# Mutations in a nanobody against an XRE family transcriptional regulator

The target is an XRE family transcriptional regulator from Actinomycetes.

Target sequence: MPTRLPADDPDRAQQWQRRRALVGSRIRALRLERGLSQESLALESGVARNQLIQMEHGRRGVLIERVYDIAEALGVSVNEIVVDDPAATAQR

Starting nanobody, numbered sequentially rather than by an antibody scheme: QVQLQESGGGLVQAGGSLRLSCTTSGFSSGRGPNSWFRQAPGEEREFVGEISSGASWTRYADSVKGRFTISRDNAKNTFYLQMNSLKTEDTAVYYCARKTEPTRSIGVESYDPWGQGTQVTVSS

All structures and binding effects here are model predictions, and experiments might show something different.

## Trial 1: p.Ala55Gly and p.Ser56Phe

With p.Ala55Gly and p.Ser56Phe together in the binder's CDR2, computed binding goes up relative to the start. Ser56 hydrogen bonds to target Glu44 through both side chain and backbone. Phe56 keeps the backbone bond and lays its ring against Ser40, Leu43 and Glu44 on a target helix. Binder residue 55 only grazes Glu44 before and after, while binder Ser53 loses its side-chain bond to that glutamate.

Burying helix surface plausibly outweighs the lost polar contacts, though the added flexibility of glycine may also contribute. Both mutations are carried forward as the running best.

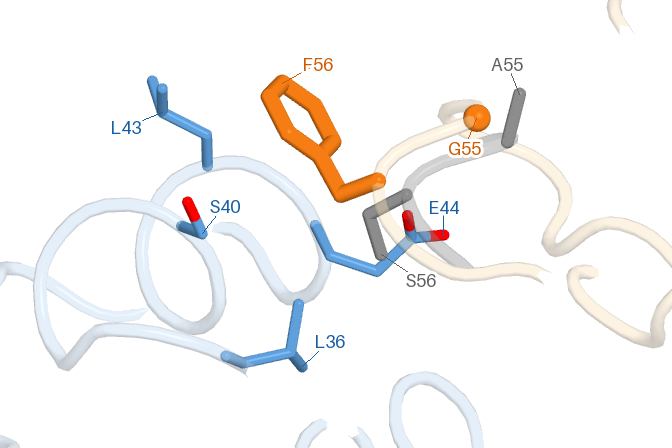
p.Ser56Phe and p.Ala55Gly beside target Leu36, Ser40, Leu43 and Glu44, with old side chains gray, new ones orange and target residues blue. These views use one predicted model apiece and draw its polar contacts as dashes; the discussion ignores those that don't recur across predictions.

## Trial 2: p.Arg31His and p.Phe56Ile

Combining p.Arg31His in CDR1 with p.Phe56Ile makes predicted affinity far lower than that of the running best. Beforehand, binder Arg31 just brushes target Glu72, and Phe56 covers the helix around target Leu43. The variant cannot be placed reliably, so its contacts are unknown. A β-branched isoleucine may fit poorly where a flat ring lies, but the loss of arginine could matter too. Neither mutation is kept.

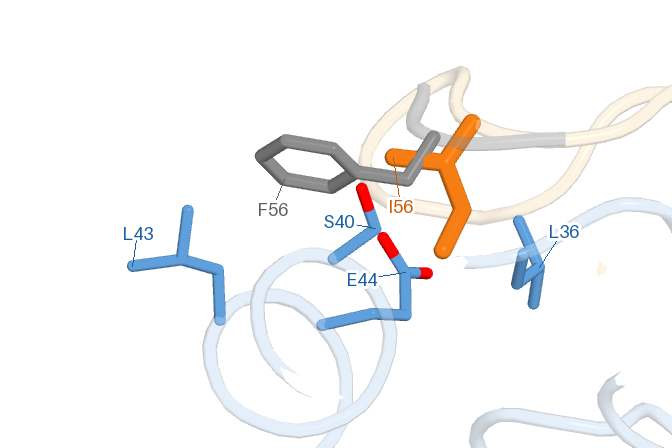
p.Phe56Ile with target Leu36, Ser40, Leu43 and Glu44.

## Trial 3: p.Gly32Leu

The CDR1 mutation p.Gly32Leu is superior by the score and joins the running best. Gly32 has no persistent contact with the target, and Leu32 only skims target Glu72, so direct contact explains little. Leucine allows fewer backbone conformations than glycine, and it may steady the loop that presents the neighbouring Arg31.

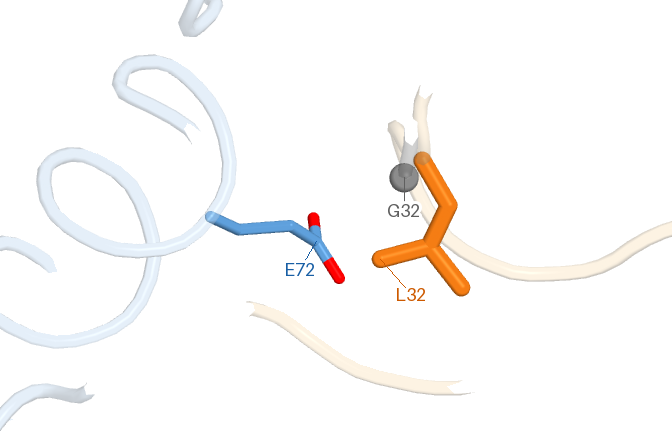
p.Gly32Leu near target Glu72.

## Trial 4: p.Arg31Tyr and p.Thr103Tyr

When p.Arg31Tyr is paired with p.Thr103Tyr in CDR3, computed binding goes down sharply. In the running best, binder Arg31 is now well engaged: it hydrogen bonds to the backbone of target Glu44 and Ser45, rests against Ser45 and Glu72, and makes a backbone hydrogen bond to Glu72. Binder Thr103 lightly touches the target's Gly75, Val76 and Ser77.

No dependable pose emerges for the variant. Tyrosine cannot reproduce arginine's charge or its spread of hydrogen-bond donors, but either new ring could be responsible.

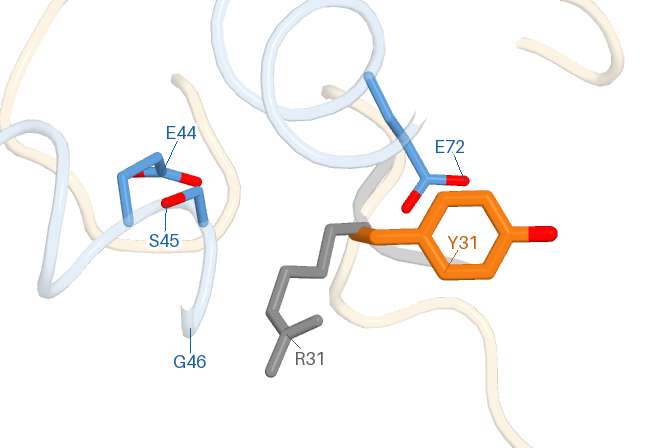
p.Arg31Tyr, with the variant laid onto the earlier design's pose, beside target Glu44, Ser45, Gly46 and Glu72.

## Trial 5: p.Phe56Leu

On its own, p.Phe56Leu gives a much lower predicted affinity. Leu56 meets the same target residues as the phenylalanine, Ser40, Leu43 and Glu44, and retains the backbone hydrogen bond to Glu44. The contacts therefore do not account for the drop. Perhaps a flat ring matches this helix face in a way that a branched aliphatic group cannot. Phe56 stays.

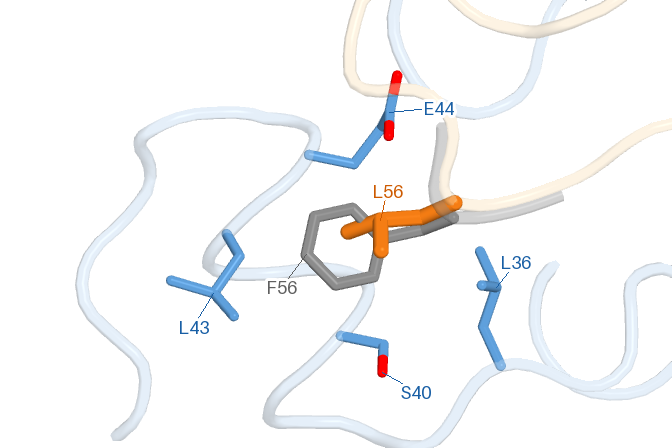
p.Phe56Leu against target Leu36, Ser40, Leu43 and Glu44.

## Trial 6: p.Arg31Tyr and p.Phe56His

The variant with p.Arg31Tyr and p.Phe56His is markedly inferior by the score. Tyr31 gives up arginine's hydrogen bonds and retains only a glancing contact with target Glu72. His56 preserves the packing and backbone bond of phenylalanine, and even adds a hydrogen bond to target Glu44. The lost CDR1 network is a likely cause, although a smaller, more polar ring beside target Leu43 may carry its own cost.

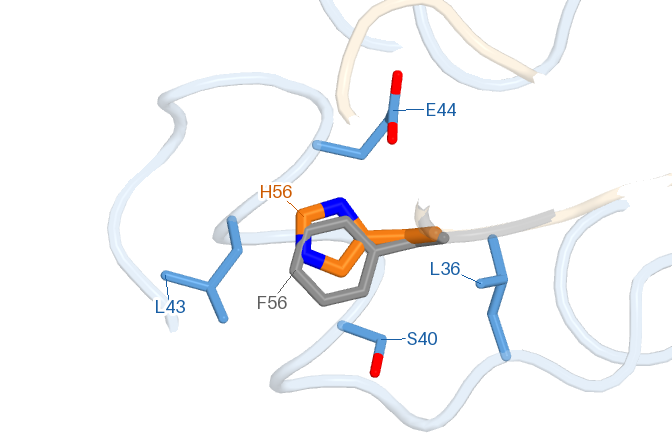
p.Phe56His among target Leu36, Ser40, Leu43 and Glu44.

## Trial 7: p.Gly54Ala and p.Trp57Tyr

Introducing p.Gly54Ala and p.Trp57Tyr into CDR2 sends computed binding down steeply. Binder Trp57 lies across target Arg34, Leu36, Leu74 and Gly75 and hydrogen bonds to the Ala73 backbone. Tyr57 bonds to the backbone of Ala73 and Leu74, but its packing shrinks to Arg34 and Leu36.

Ala54 keeps glycine's backbone bond to target Glu44 and now presses against that residue, as does binder Ser52. Binder Arg59 also ceases to sit near the like-charged target Arg34. Losing the broad indole surface or crowding Glu44 could each outweigh that relief.

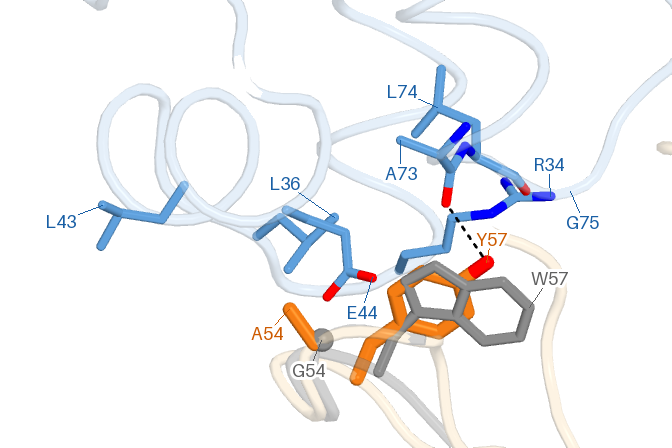
p.Trp57Tyr and p.Gly54Ala with target Arg34, Leu36, Leu43, Glu44, Ala73, Leu74 and Gly75.

## Trial 8: p.Arg31Leu and p.Phe56Tyr

For p.Arg31Leu with p.Phe56Tyr, predicted affinity is lower than for the running best. Leu31 still leans on target Glu72, but arginine's hydrogen bonds are gone. Tyr56 reproduces phenylalanine's contacts with target Ser40, Leu43 and Glu44. The visible loss is thus at binder position 31, where leucine has no side-chain donor, though the tyrosine hydroxyl is not tested separately.

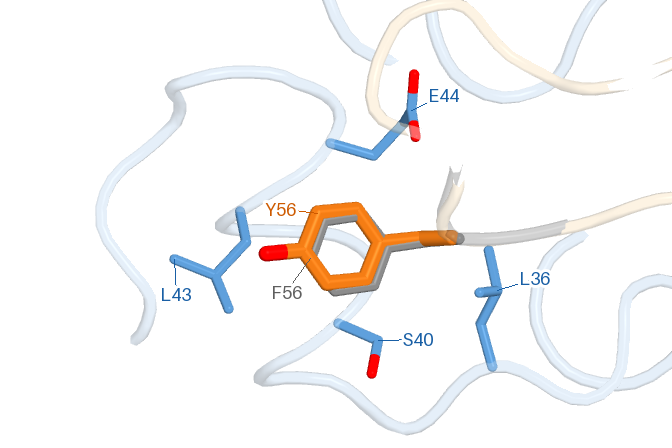
p.Phe56Tyr beside target Leu36, Ser40, Leu43 and Glu44.

## Trial 9: p.Val108Thr

The CDR3 mutation p.Val108Thr leaves computed binding about the same. Neither residue makes a lasting contact with the target, so exchanging a methyl for a hydroxyl on a similarly shaped side chain probably goes unfelt at the interface. The running best keeps Val108.

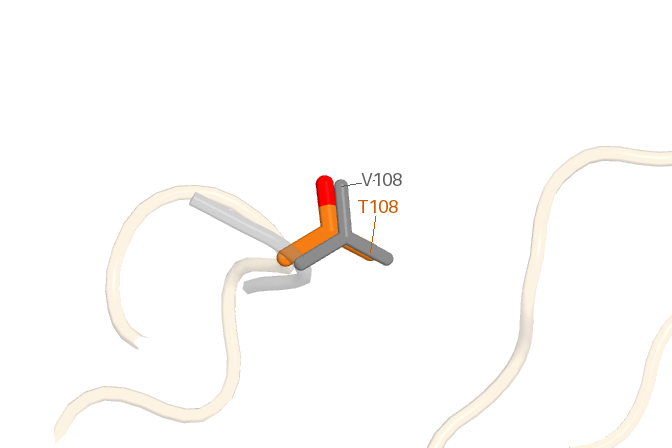
p.Val108Thr, with no target residue close enough to draw.

## Trial 10: p.Ser53Trp

With p.Ser53Trp in CDR2, predicted affinity is essentially unchanged. This position holds target Glu44 through its backbone, and tryptophan does so just as serine does, which may be why so much extra bulk is tolerated. Elsewhere, binder Arg31 stops packing against target Ser45, and binder Arg104 is no longer close to the like charge of target Arg34. The mutation is not carried forward.

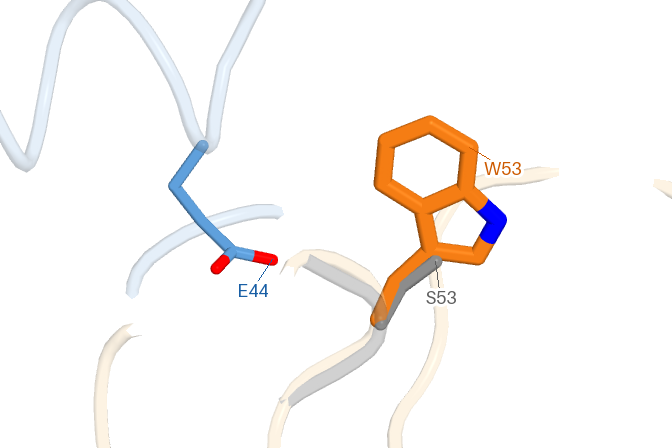
p.Ser53Trp next to target Glu44.

## Trial 11: p.Gly30Pro and p.Ser52Tyr

Together, p.Gly30Pro in CDR1 and p.Ser52Tyr in CDR2 are far inferior by the score. In the running best, Gly30 hardly reaches target Glu72, while the small Ser52 hydroxyl hydrogen bonds to target Glu44. The variant's position on the target is too uncertain to interpret. Tyrosine may be too long to make serine's bond, and proline may distort CDR1.

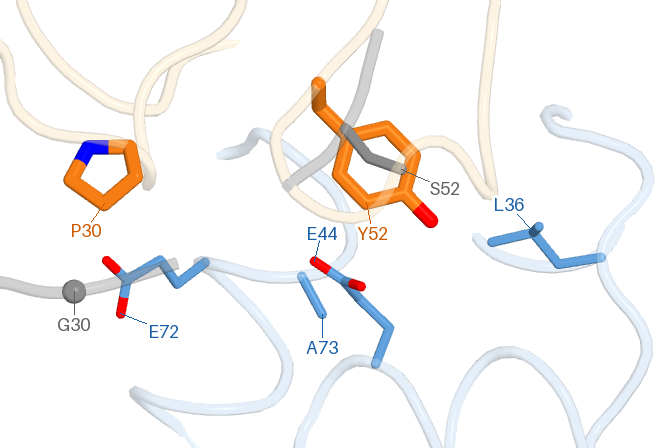
p.Ser52Tyr and p.Gly30Pro with target Leu36, Glu44, Glu72 and Ala73.

## Trial 12: p.Gly30His

The single mutation p.Gly30His is about level with the running best by the score. Histidine, like glycine, makes only marginal contact with target Glu72. Binder position 30 seems to lie at the rim of the interface, with room for a side chain but little for it to grip. Gly30 is retained.

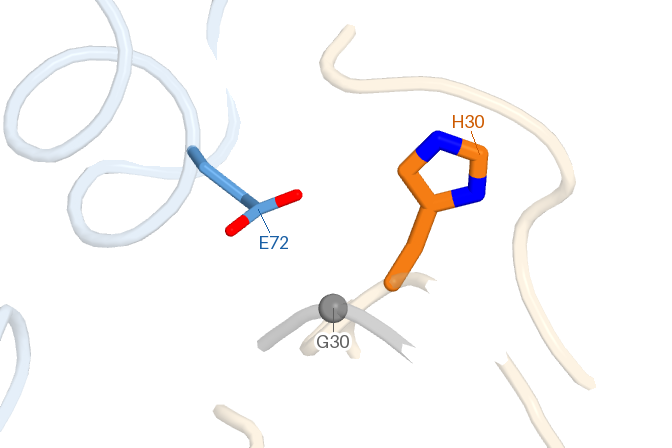
p.Gly30His near target Glu72.

## Trial 13: p.Thr103Tyr

With p.Thr103Tyr alone, computed binding goes down a long way. Threonine skims the target loop from Gly75 to Ser77, whereas tyrosine settles against Ser77. Binder Pro102 gains a main-chain hydrogen bond with target Val76, and binder Arg31 loses its packing against target Ser45.

The local gains make the result hard to explain from contacts; the large ring may shift how the binder sits. This mutation is enough for a large predicted loss without p.Arg31Tyr, its partner in trial 4.

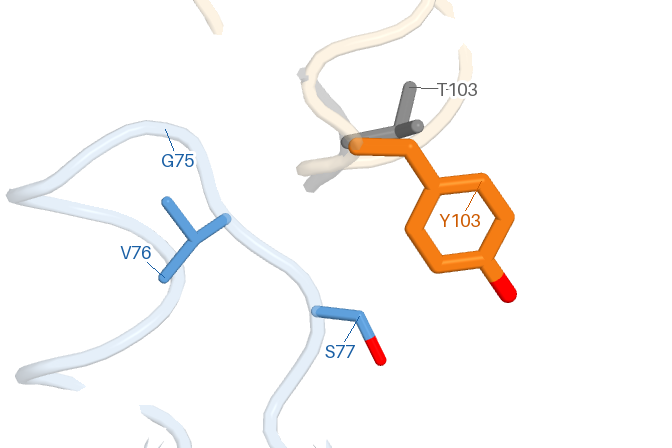
p.Thr103Tyr beside target Gly75, Val76 and Ser77.

## Trial 14: p.Gly30Gln and p.Gly55Asn

Pairing p.Gly30Gln with p.Gly55Asn results in a far lower predicted affinity. Binder residue 30 remains at the fringe of target Glu72. Gly55 makes a backbone hydrogen bond to target Glu44 in the running best, but Asn55 scarcely touches that residue, and binder Arg31 no longer rests on target Ser45. Since position 30 accepts histidine, a disturbed CDR2 turn is the likelier cause, although neither mutation is isolated.

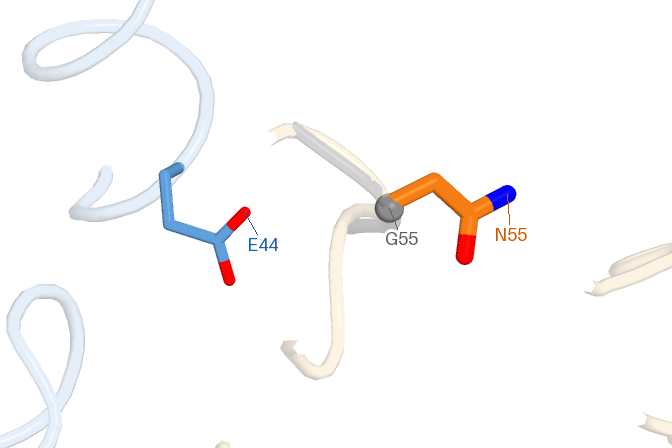
p.Gly55Asn next to target Glu44.

## Trial 15: p.Arg31Glu and p.Arg59Lys

The combination of p.Arg31Glu and the CDR2 mutation p.Arg59Lys is greatly inferior by the score. No trustworthy complex is predicted. The first change replaces the donors that reach the target's Glu44 and Ser45 backbone with a carboxylate, which Glu44 and Glu72 would be expected to repel. The second preserves a positive charge at a position near target Arg34. The charge reversal is the stronger suspect, on chemical grounds.

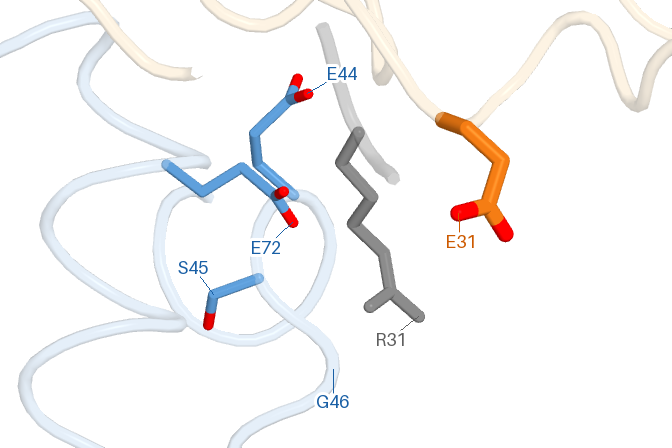
p.Arg31Glu, with the variant superposed on the earlier design's pose, beside target Glu44, Ser45, Gly46 and Glu72.

## Trial 16: p.Phe56Ala

After p.Phe56Ala, computed binding goes down. Alanine keeps the backbone bond and packing with target Glu44 but cannot reach Ser40 or Leu43, which suggests that covering them is part of the ring's value. Yet the loss is smaller than with leucine, which does reach them. Hydrophobic bulk alone does not order these variants, and an ill-fitting side chain may cost more than a short one.

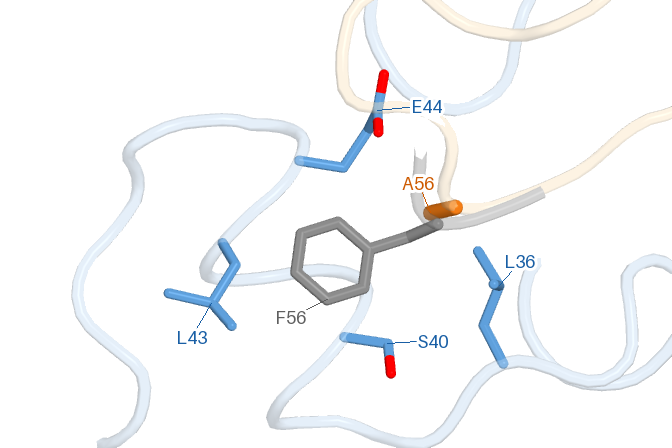
p.Phe56Ala with target Leu36, Ser40, Leu43 and Glu44.

## Trial 17: p.Arg104Gly

The CDR3 mutation p.Arg104Gly makes predicted affinity much lower. Arg104 forms salt bridges with target Glu33 and Glu80, despite lying near the positive Arg34. Glycine loses them, gaining a main-chain hydrogen bond with target Gly75, while binder Leu32 comes to rest against target Glu72. These gains appear to be a poor exchange for the charge pairing, and glycine may also loosen the loop.

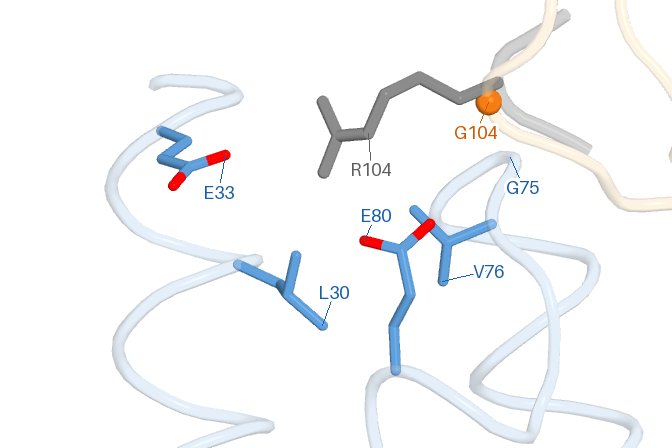
p.Arg104Gly among target Leu30, Glu33, Gly75, Val76 and Glu80.

## Trial 18: p.Thr103Ser

With p.Thr103Ser, computed binding holds roughly steady. Serine makes the same light contact as threonine with target Gly75, Val76 and Ser77, so the methyl group seems dispensable. Set beside the tyrosine result, this suggests a position suited to small residues. The running best keeps Thr103.

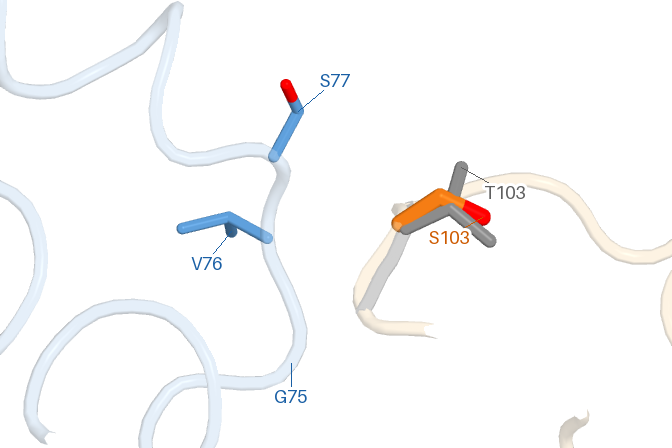
p.Thr103Ser beside target Gly75, Val76 and Ser77.

## The overall best: p.Gly32Leu, p.Ala55Gly and p.Ser56Phe

The design from trial 3 is the overall best, with a confidently modelled interface and a predicted affinity far higher than that of the start.

Final sequence: QVQLQESGGGLVQAGGSLRLSCTTSGFSSGRLPNSWFRQAPGEEREFVGEISSGGFWTRYADSVKGRFTISRDNAKNTFYLQMNSLKTEDTAVYYCARKTEPTRSIGVESYDPWGQGTQVTVSS

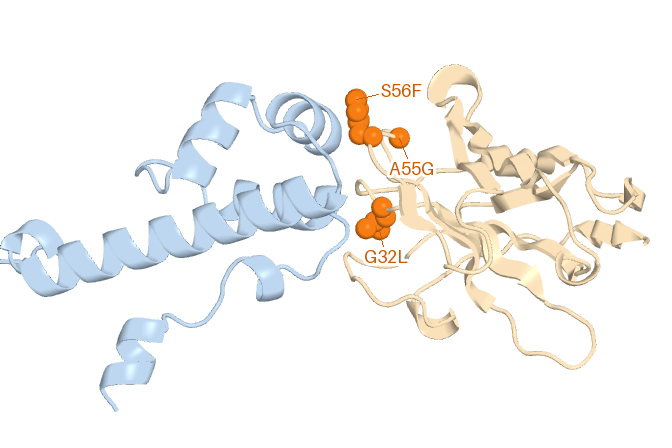
The whole final complex, with the target pale blue, the binder pale orange and the side chains that differ from the start as orange spheres.

## What this target wants from a binder

The predictions favor a CDR2 that cradles target Glu44 with the Ser52 hydroxyl and the backbone of binder residues 53 to 56. Position 53 tolerates tryptophan, whereas larger residues at 52, 54 and 55 fare poorly, albeit only in paired mutations. Beside this turn, they favor aromatic surfaces: Phe56 against target Ser40 and Leu43, and Trp57 across target Arg34, Leu36, Leu74 and Gly75, though Trp57 is never changed alone.

In the other loops, the models prefer Arg104 paired with target Glu33 and Glu80 and, on the evidence of paired mutations, Arg31 reaching target Glu44, Ser45 and Glu72. Binder Pro102 also rests on Glu72 but is untested. Leucine is favored over glycine at binder position 32, and a small side chain at 103, while histidine at 30 and threonine at 108 make little difference.

The changes to avoid, by these predictions, are removing either interface arginine at 31 or 104, trading the Phe56 ring for an aliphatic group, crowding the turn around target Glu44, and placing a bulky ring at binder position 103, even where such a change adds a contact.